Researcher: The target is the filamentous hemagglutinin N-terminal domain-containing protein from Morganella.
Target sequence: MPKIVKLSVISSALFLAQFASATDITVNPVSSERTQVIRQGNTTTINIAPANIHGVSYNAYDQFNVGKHGVVFNNRESGAGMIINEVLSTEKSQLRGNMHVDGQKAHLIIANPNGIACNGCSVSGADQLTLTGGKIVFSLDGELLGYHNSKNNSNIRISNTTENAFSSVNKFNVIAENITIRNSEISTPNLVMFSGHELVKYSPDTVRGLEALPGSSGTPKVN
Starting binder, 65 residues: MSLKDDIEIKRKDGNVYIDVVLKDKEGDKEEYTIIIEDDKGKTYKIDIDAELNGLKQPIEIQVKV

A model of the two together, with the target as the first chain:
């Protein structure tokens, strides 16, 4: 009887589908020791990191998703002028509810190089909103300098937003290589979209507050 | 204001494609289409003075090809 060696070619692709839950918010414990996520019933509250000398609260996450019940950024103690939320993992952000800033009004920033999808999301208590596929760039003492966009094909999608979704927002910035808005009411006086820039500089001394670097060639007007 | 927006900024084959559609409650729409076929690294500022039936939606797009 010949020895039959069974060569089992099991494709070792056990696909462990790693699902980011559409409600998961997990703080990055190394980069954000002072950020707390508190869940009470259907309410998710983020006690944001203390504001630095420039009024910036920096909050880093492994996962940042907002479910239908929304999230509250607690700004009553910090009094930040700017609330930065940066995803440091490889997970995309799914925004499906209200993002409320409780306390002092602030510039709310969501940064995720892996992309951001708003589906029926909204914002309240923030006077500026920035959604970006870039990484946050700081000065040495913690001032926001801008957003560095890698060559990755970052995507920001906004869909199914309704009247008043952004009614408190007087400046709405979207910064990504590809931008899609579908079936959405964008009720803001200043919607600005930046696509393809390696660096978008934060320029608070300008009307727009942002400056694309380097270079410019023209500004065509479409009728 | 009760305009609904469909906006797309995407890239294919070194070109940038911009499509902006405004829709009102009555089913009327207005569409703006821009195709940028130019040297990589050039920057454009595009101001769309979008309007549908007296409702205004100013949109600014900045692109680096």
């Amino acid at each position: 009887m010949p020895k039959i060696v069974k060569l089992s070619v099991i494709s070792s692709a056990l696909f462990l589908a790693q699902f980011a839950s559409a409600t998961d918010i997990t703080v990055n414990p190394v980069s954000s020791e002072r950020t707390q996520v508190i869940r009470q019933g259907n309410t998710t509250t983020i006690n944001i990191a203390p504001a630095n000398i420039h009024g910036v609260s920096y909050n880093a996450y492994d996962q940042f998703n907002v479910g239908k019940h929304g999230v509250v950024f607690n700004n009553r103690e910090s009094g930040a002028g700017m609330i930065i939320n940066e995803v440091l993992s490889t997970e995309k952000s799914q925004l499906r509810g209200n993002m409320h800033v409780d306390g002092q009004k602030a510039h709310l920033i969501i940064a995720n190089p892996n992309g951001i999808a708003c589906n029926g999301c909204s914002v309240s208590g923030a006077d500026q909103l920035t959604l970006t596929g870039g990484k946050i760039v700081f000065s040495l003492d913690g001032e926001l300098l801008g957003y560095h966009n890698s060559k990755n094909n970052s995507n920001i999608r906004i869909s199914n937003t309704t009247e008043n979704a952004f009614s408190s927002v007087n400046k709405f910035n979207v910064i990504a290589e590809n931008i899609t808005i579908r079936n959405s009411e964008i009720s803001t006086p200043n919607l600005v979209m930046f696509s393809g820039h390696e660096l978008v500089k934060y320029s608070p001394d300008t009307v727009r507050g942002l400056e694309a670097l380097p270079g410019s060639s023209g500004t065509p007007k479409v009728n | 204001m009760s305009l609904k927006d469909d906006i797309e900024i995407k890239r294919k084959d070194g070109n940038v494609y911009i499509d902006v559609v405004l829709k009102d409650k009555e089913g009327d729409k207005e569409e703006y289409t821009i195709i940028i076929e130019d040297d990589k690294g050039k920057t454009y500022k595009i101001d769309i003075d979008a309007e549908l039936n007296g409702l205004k939606q100013p949109i600014e797009i900045q692109v680096k090809v």
Structures and outcomes here are all computed, not measured: each change in binding is a structure prediction model's judgement of that variant's interface. Trial 1 is T43Q/K45H/I59Y. In the binder, T43 sits in a loop, where its side chain hydrogen-bonds to the backbone of the target's G215 and its backbone pairs with S217. K45, on strand 4, lies near the target's R208, a like charge. I59, on strand 5, only grazes L191 and M193. Statement: these replacements would impair recognition of the target. True?

Modeller: True, recognition is predicted to be impaired, and by a large margin. The starting design stays the current lead. The model finds no placement of this variant it trusts, so there are no new contacts to read. Q43 and Y59 are both larger than what they replace and may crowd the interface, but nothing here separates the three.

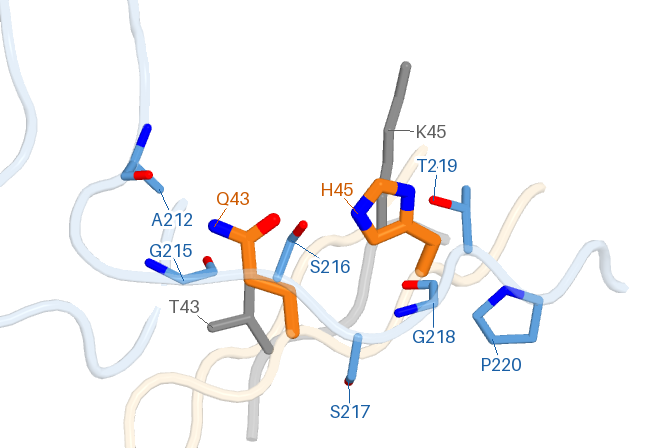
T43Q and K45H laid onto the earlier design's pose, near target residues G215, S216 and S217, with old side chains gray, new ones orange and the target blue. Dashes in these pictures mark polar contacts in a single prediction; some don't hold up in repeat predictions, and the text doesn't count them.

Researcher: Trial 2 is D6T/K10S/K45H. D6, on strand 1, lies against the target's R182, and its side chain hydrogen-bonds to the backbone of N183. K10 makes slight contact with N178, and K45 is again the residue near R208. Does this set improve complementarity at the interface with the target?

Modeller: No, predicted binding worsens greatly, and the lead is unchanged. Again the model settles on no reliable pose. D6T removes a negative charge beside the target's R182, which plausibly hurts, but K10S and K45H change at the same time, so the blame can't be assigned.

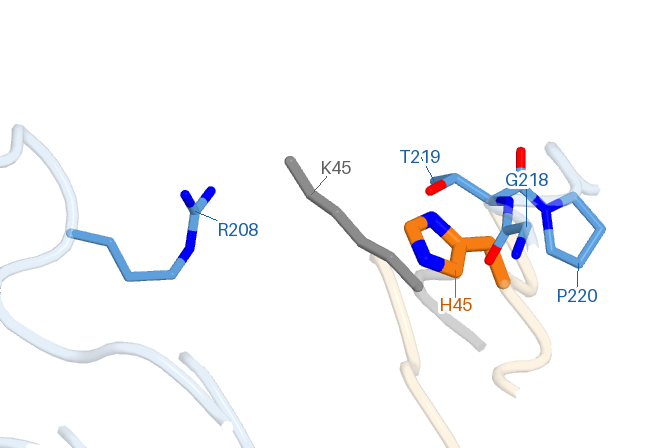
K45H laid onto the earlier design's pose, near target residues R208, G218 and P220.

Researcher: Trial 3 is D47Q/E60F/K64E. D47 has no steady contact with the target. E60, on strand 5, pairs through its backbone with the target's L191 and M193, and its side chain forms a salt bridge with R208. K64, near the end of that strand, pairs with S195 and lies against G196 and H197. Evaluate the effect on the affinity of the binder for the target.

Modeller: Affinity is predicted to decrease sharply, so the set is dropped. This variant has no dependable pose either. E60F takes away the negative partner of the target's R208, a likely cost, though K64E also reverses a charge and could share the blame.

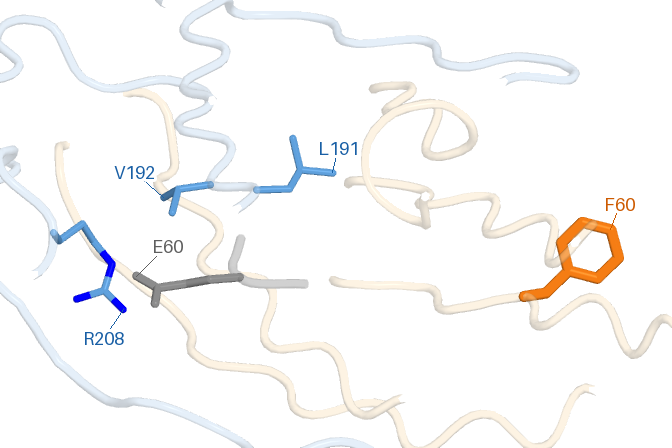
E60F laid onto the earlier design's pose, near target residues L191, V192 and R208.

Researcher: Trial 4 is K4Q/T43I/L55K. K4, at the start of strand 1, lies over the target's N183 and E185. T43 is the loop residue bonded to G215 and S217, and L55 touches nothing steadily. Statement: these replacements would impair recognition of the target. True?

Modeller: True, recognition is expected to be impaired, plainly but less drastically than in the earlier trials. The lead stands. Q4 keeps N183, now with a hydrogen bond, but loses E185. I43 rests on P214 and G215 without the hydrogen bonds T43 made, and K55 still has no steady contact. Swapping a polar side chain for a greasy one in this polar stretch may be part of the cost, though the three aren't tested apart.

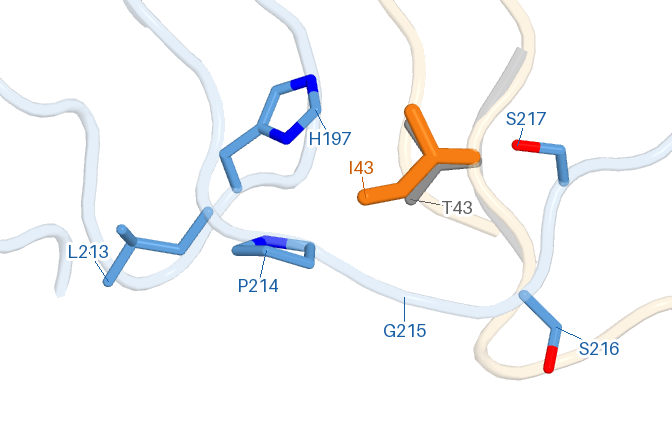
T43I in the binder's loop, facing target residues P214, G215, S216 and S217.

Researcher: Trial 5 is D5M alone. D5, on strand 1, pairs through its backbone with the target's N183 and S184, while its side chain has no listed partner. Does it improve complementarity at the interface with the target?

Modeller: Yes, binding is predicted to improve, and D5M becomes the current lead. M5 keeps both backbone pairings and adds side-chain contact with the target's I181, I186 and L191. At the binder's first residue, the backbone of M1 also gains a hydrogen bond to E163. The likely reason is that a flexible nonpolar side chain suits this greasy patch better than a charged one. As the only change, it can take the credit.

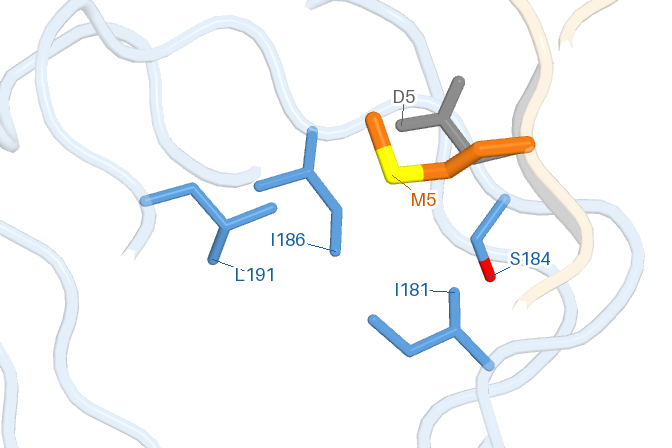
D5M beside target residues I181, I186 and L191.

Researcher: Trial 6 puts D6S/Y44Q/Q62G onto that lead. D6 still faces R182 and N183. Y44, on strand 4, lies against the target's P220. Q62, on strand 5, pairs through its backbone with M193 and S195 and covers F194 with its side chain. Evaluate the effect on affinity.

Modeller: A large decrease in affinity is predicted, and D5M remains the lead. S6 keeps the hydrogen bond to N183's backbone but loses R182. Q44 only skims S216, T219 and P220. G62 keeps its backbone pairing but, with no side chain, leaves F194 uncovered. K4, I9 and R11 each lose a contact as well. Lost side-chain cover is a reasonable explanation, but the shares of the three can't be told apart.

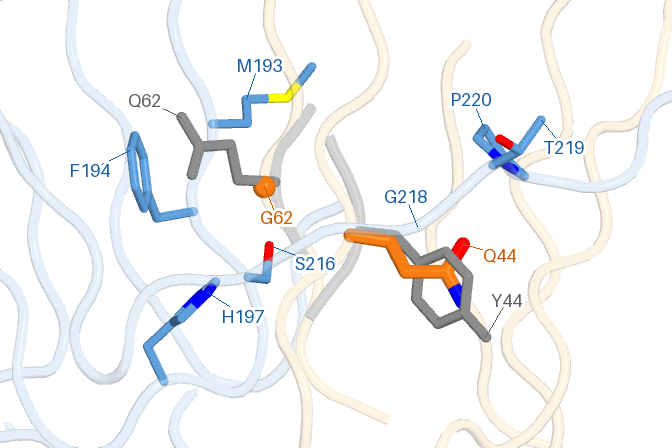
Q62G and Y44Q, near target residues F194, S216 and P220.

Researcher: Trial 7 is K45I alone, replacing the lysine that sits near the target's R208. Statement: it would impair recognition of the target. True?

Modeller: Not true; recognition is predicted to hold steady, with no gain to carry forward. I45 just brushes R208. Nearby, the binder's I34 picks up P220 and T43 regains its bond to G215's backbone. Removing a like charge might be expected to help, but the lysine's flexible chain may already keep its charge out of the way.

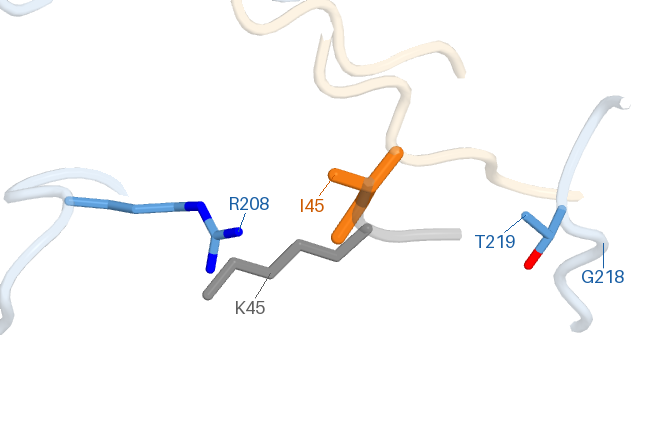
K45I near target residues R208, G218 and T219.

Researcher: Trial 8 is I7V/E8L/I59V. I7, on strand 1, pairs with the target's I181 and covers I181 and M193. Its neighbour E8 forms a salt bridge with R182. I59 makes only light contact with L191 and M193. Does this set improve complementarity at the interface with the target?

Modeller: No, predicted binding worsens plainly, and the lead stays put. V7 keeps all of I7's contacts and V59 is as lightly placed as before. L8, however, loses the salt bridge and merely grazes I179 and T180, while M5 loses I186. The missing charge pair at E8 is the likeliest cause, though the set doesn't prove it.

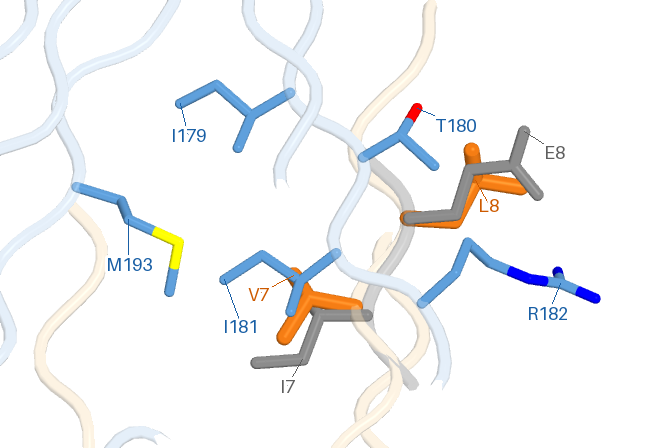
I7V and E8L, near target residues I179, I181, R182 and M193.

Researcher: Trial 9 is Q62F alone. In the lead, Q62 pairs with M193 and S195 and covers the target's F194. Evaluate the effect on affinity.

Modeller: No discernible effect on affinity is predicted, so Q62 stays in the lead. F62 keeps the backbone pairing and spreads over V192, F194 and R208. An aromatic ring plainly fits here, yet the wider contact brings no predicted gain by itself, and the contacts don't say why.

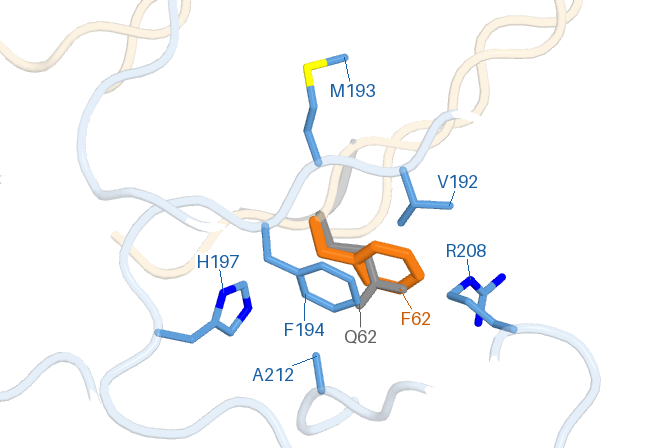
Q62F over target residues V192, F194 and R208.

Researcher: Trial 10 is D6V/Q57Y/I61V. D6 faces R182 and N183 as before. Q57, on strand 5, hydrogen-bonds through its side chain to the backbone of the target's T188. I61, on the same strand, lies against M193. Statement: these replacements would impair recognition of the target. True?

Modeller: True, a large impairment is predicted, and the set goes no further. V6 still touches R182 but loses the hydrogen bond to N183. Y57 only skims I186 and S187, V61 has a weaker hold on M193, and M5 loses L191. Valine can offer neither the charge nor the side-chain hydrogen bond of D6, which may matter most, but three positions change together.

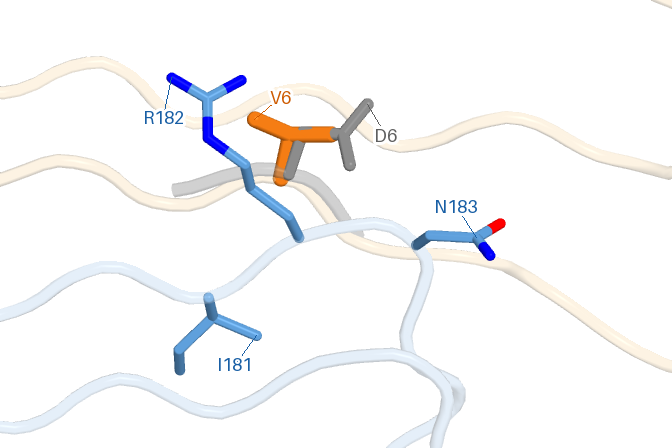
D6V near target residues I181, R182 and N183.

Researcher: Trial 11 is Q62Y alone, at the position that covers F194. Does it improve complementarity at the interface with the target?

Modeller: No, predicted binding is essentially unchanged, and the lead keeps Q62. Y62 covers V192, F194 and R208 and adds a hydrogen bond to R208, while Q57 loses its bond to T188. That loss may offset the gain.

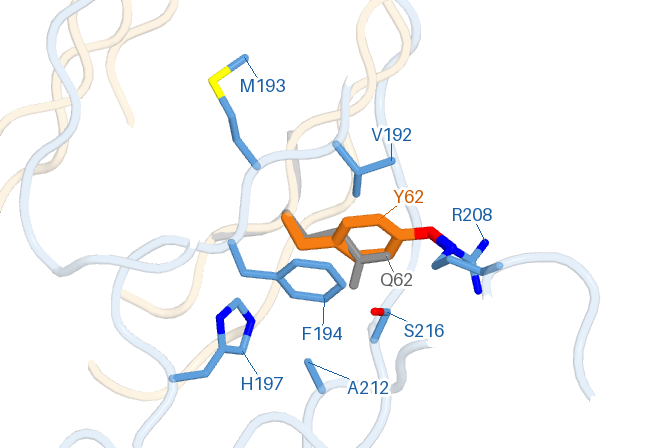
Q62Y near target residues V192, F194 and R208.

Researcher: Trial 12 is Y44K/P58S/Q62F. Y44 lies against P220, P58 on strand 5 lightly touches the target's P189 and L191, and Q62 covers F194. Evaluate the effect on affinity.

Modeller: Affinity is predicted to increase, and all three replacements join D5M in the current lead. K44 has no steady contact, S58 touches the target as lightly as P58 did, and F62 covers V192, F194 and R208. T43 now bonds to H197, and Q57 bonds to the backbone of I186 instead of T188. R11 and K64 each lose a packing contact. Q62F alone is neutral in trial 9, so the gain depends on Y44K, P58S or the combination, and the contacts don't show which.

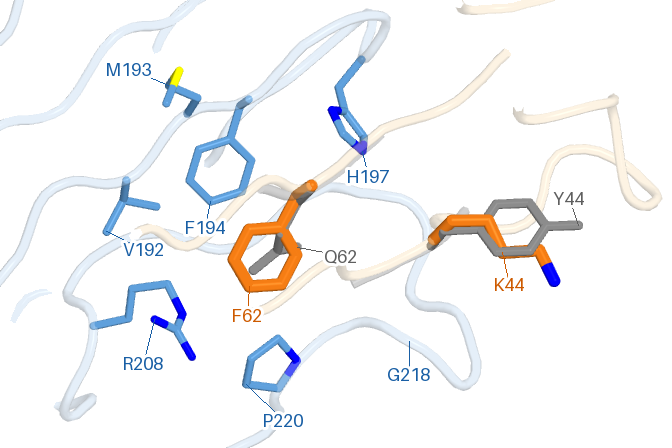
Q62F and Y44K, near target residues V192, F194, R208 and P220.

Researcher: Trial 13 is K45E/D49N/K64L on the new lead. K45 is near R208, D49 touches nothing steadily, and K64 pairs with S195 and lies against H197. Statement: these replacements would impair recognition of the target. True?

Modeller: Not true; recognition is predicted to stay level, and the lead is kept. E45 forms a salt bridge with R208 and a hydrogen bond to S216. N49 remains without contact. L64 keeps its pairing and reaches G196, H197 and P214. The new charge pair might be expected to help, but E60 already serves R208, so a second acid may add little.

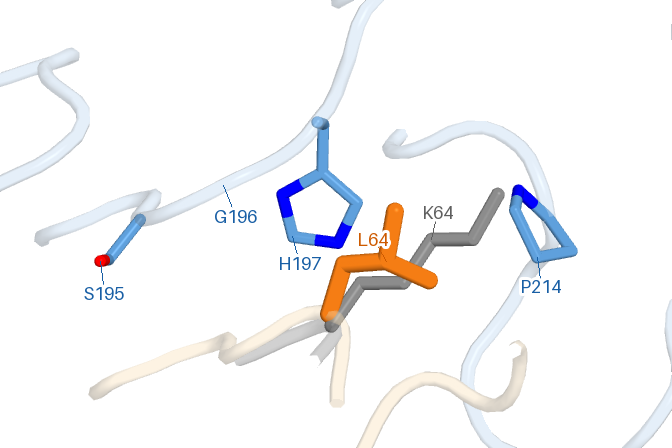
K64L near target residues G196, H197 and P214.

Researcher: Trial 14 is K4R/I61L/F62M. K4 bonds to N183 and lies over S184 and E185, I61 covers M193, and F62 covers V192, F194 and R208. Does this set improve complementarity at the interface with the target?

Modeller: No, predicted binding worsens plainly, and the lead holds. R4 loses E185, L61 keeps M193, and M62 loses V192. Away from those sites, I9 loses its packing on I179 and M193. Giving up the flat ring at 62 is a plausible cost, but the set doesn't isolate it.

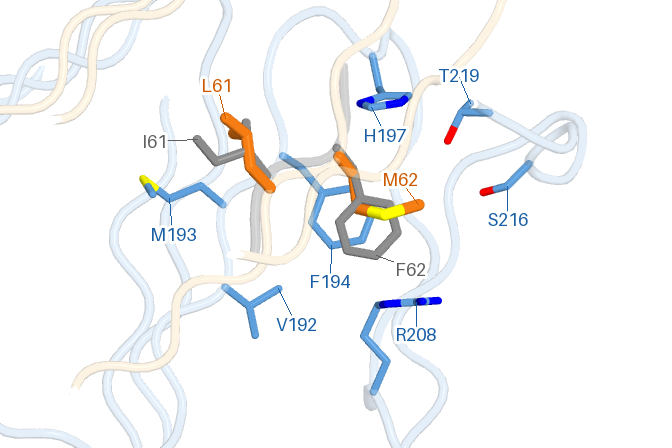
F62M and I61L, near target residues V192, M193, F194 and R208.

Researcher: Trial 15 is K64L alone, replacing the lysine beside S195 and H197. Evaluate the effect on affinity.

Modeller: No discernible effect on affinity is predicted, so K64 stays. L64 keeps the backbone pairing and again reaches G196, H197 and P214, while R11 regains E177. This edge seems to accept either a charged or a nonpolar side chain, perhaps because the backbone does much of the holding.

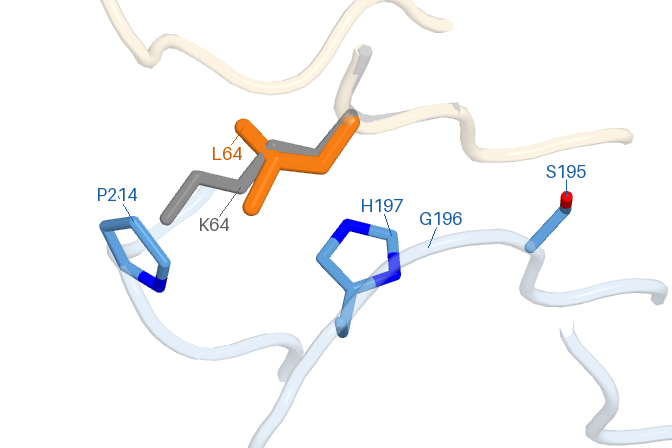
K64L beside target residues S195, G196, H197 and P214.

Researcher: Which design is best overall, and what does this target want from a binder?

Modeller: The best is the lead from trial 12, which carries D5M, Y44K, P58S and Q62F and is predicted to bind better than the start.
Final binder: MSLKMDIEIKRKDGNVYIDVVLKDKEGDKEEYTIIIEDDKGKTKKIDIDAELNGLKQSIEIFVKV

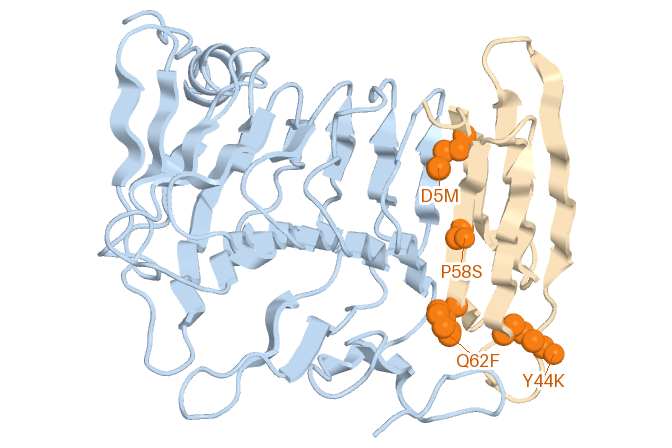
The whole final complex, target pale blue and binder pale orange, with the side chains that differ from the start as orange spheres.

Researcher: And the lessons, position by position?

Modeller: The predictions favor two binder strands that pair by backbone with the target: strand 1 along I179, I181 and N183, and strand 5 along L191, M193 and S195. Between them, nonpolar side chains fill the greasy surface. M5 is the clearest case, being the one gain isolated to a single replacement. I7, I9 and I61 do similar work.

Charges should match the target's. E8 pairs with R182, E60 with R208 and R11 with E177. Sets that remove E8 or E60 are predicted to lose, though never tested alone, and R11 is never changed. D6 deserves the same caution: threonine, serine and valine there all appear in sets with large predicted losses, always alongside other changes.

At 62, a side chain that covers F194 is favored. Glutamine, phenylalanine and tyrosine score alike when swapped singly, while glycine and methionine appear only in losing sets. At 43, keeping the small polar threonine looks prudent, since glutamine and isoleucine both come in losing sets. Positions 45 and 64 are more forgiving: isoleucine at 45 and leucine at 64 are neutral alone, though histidine at 45 and glutamate at 64 appear only in sets that lose badly.

What to avoid, then, is stripping acids that face the target's arginines, baring F194, or assuming that more contact means better predicted binding.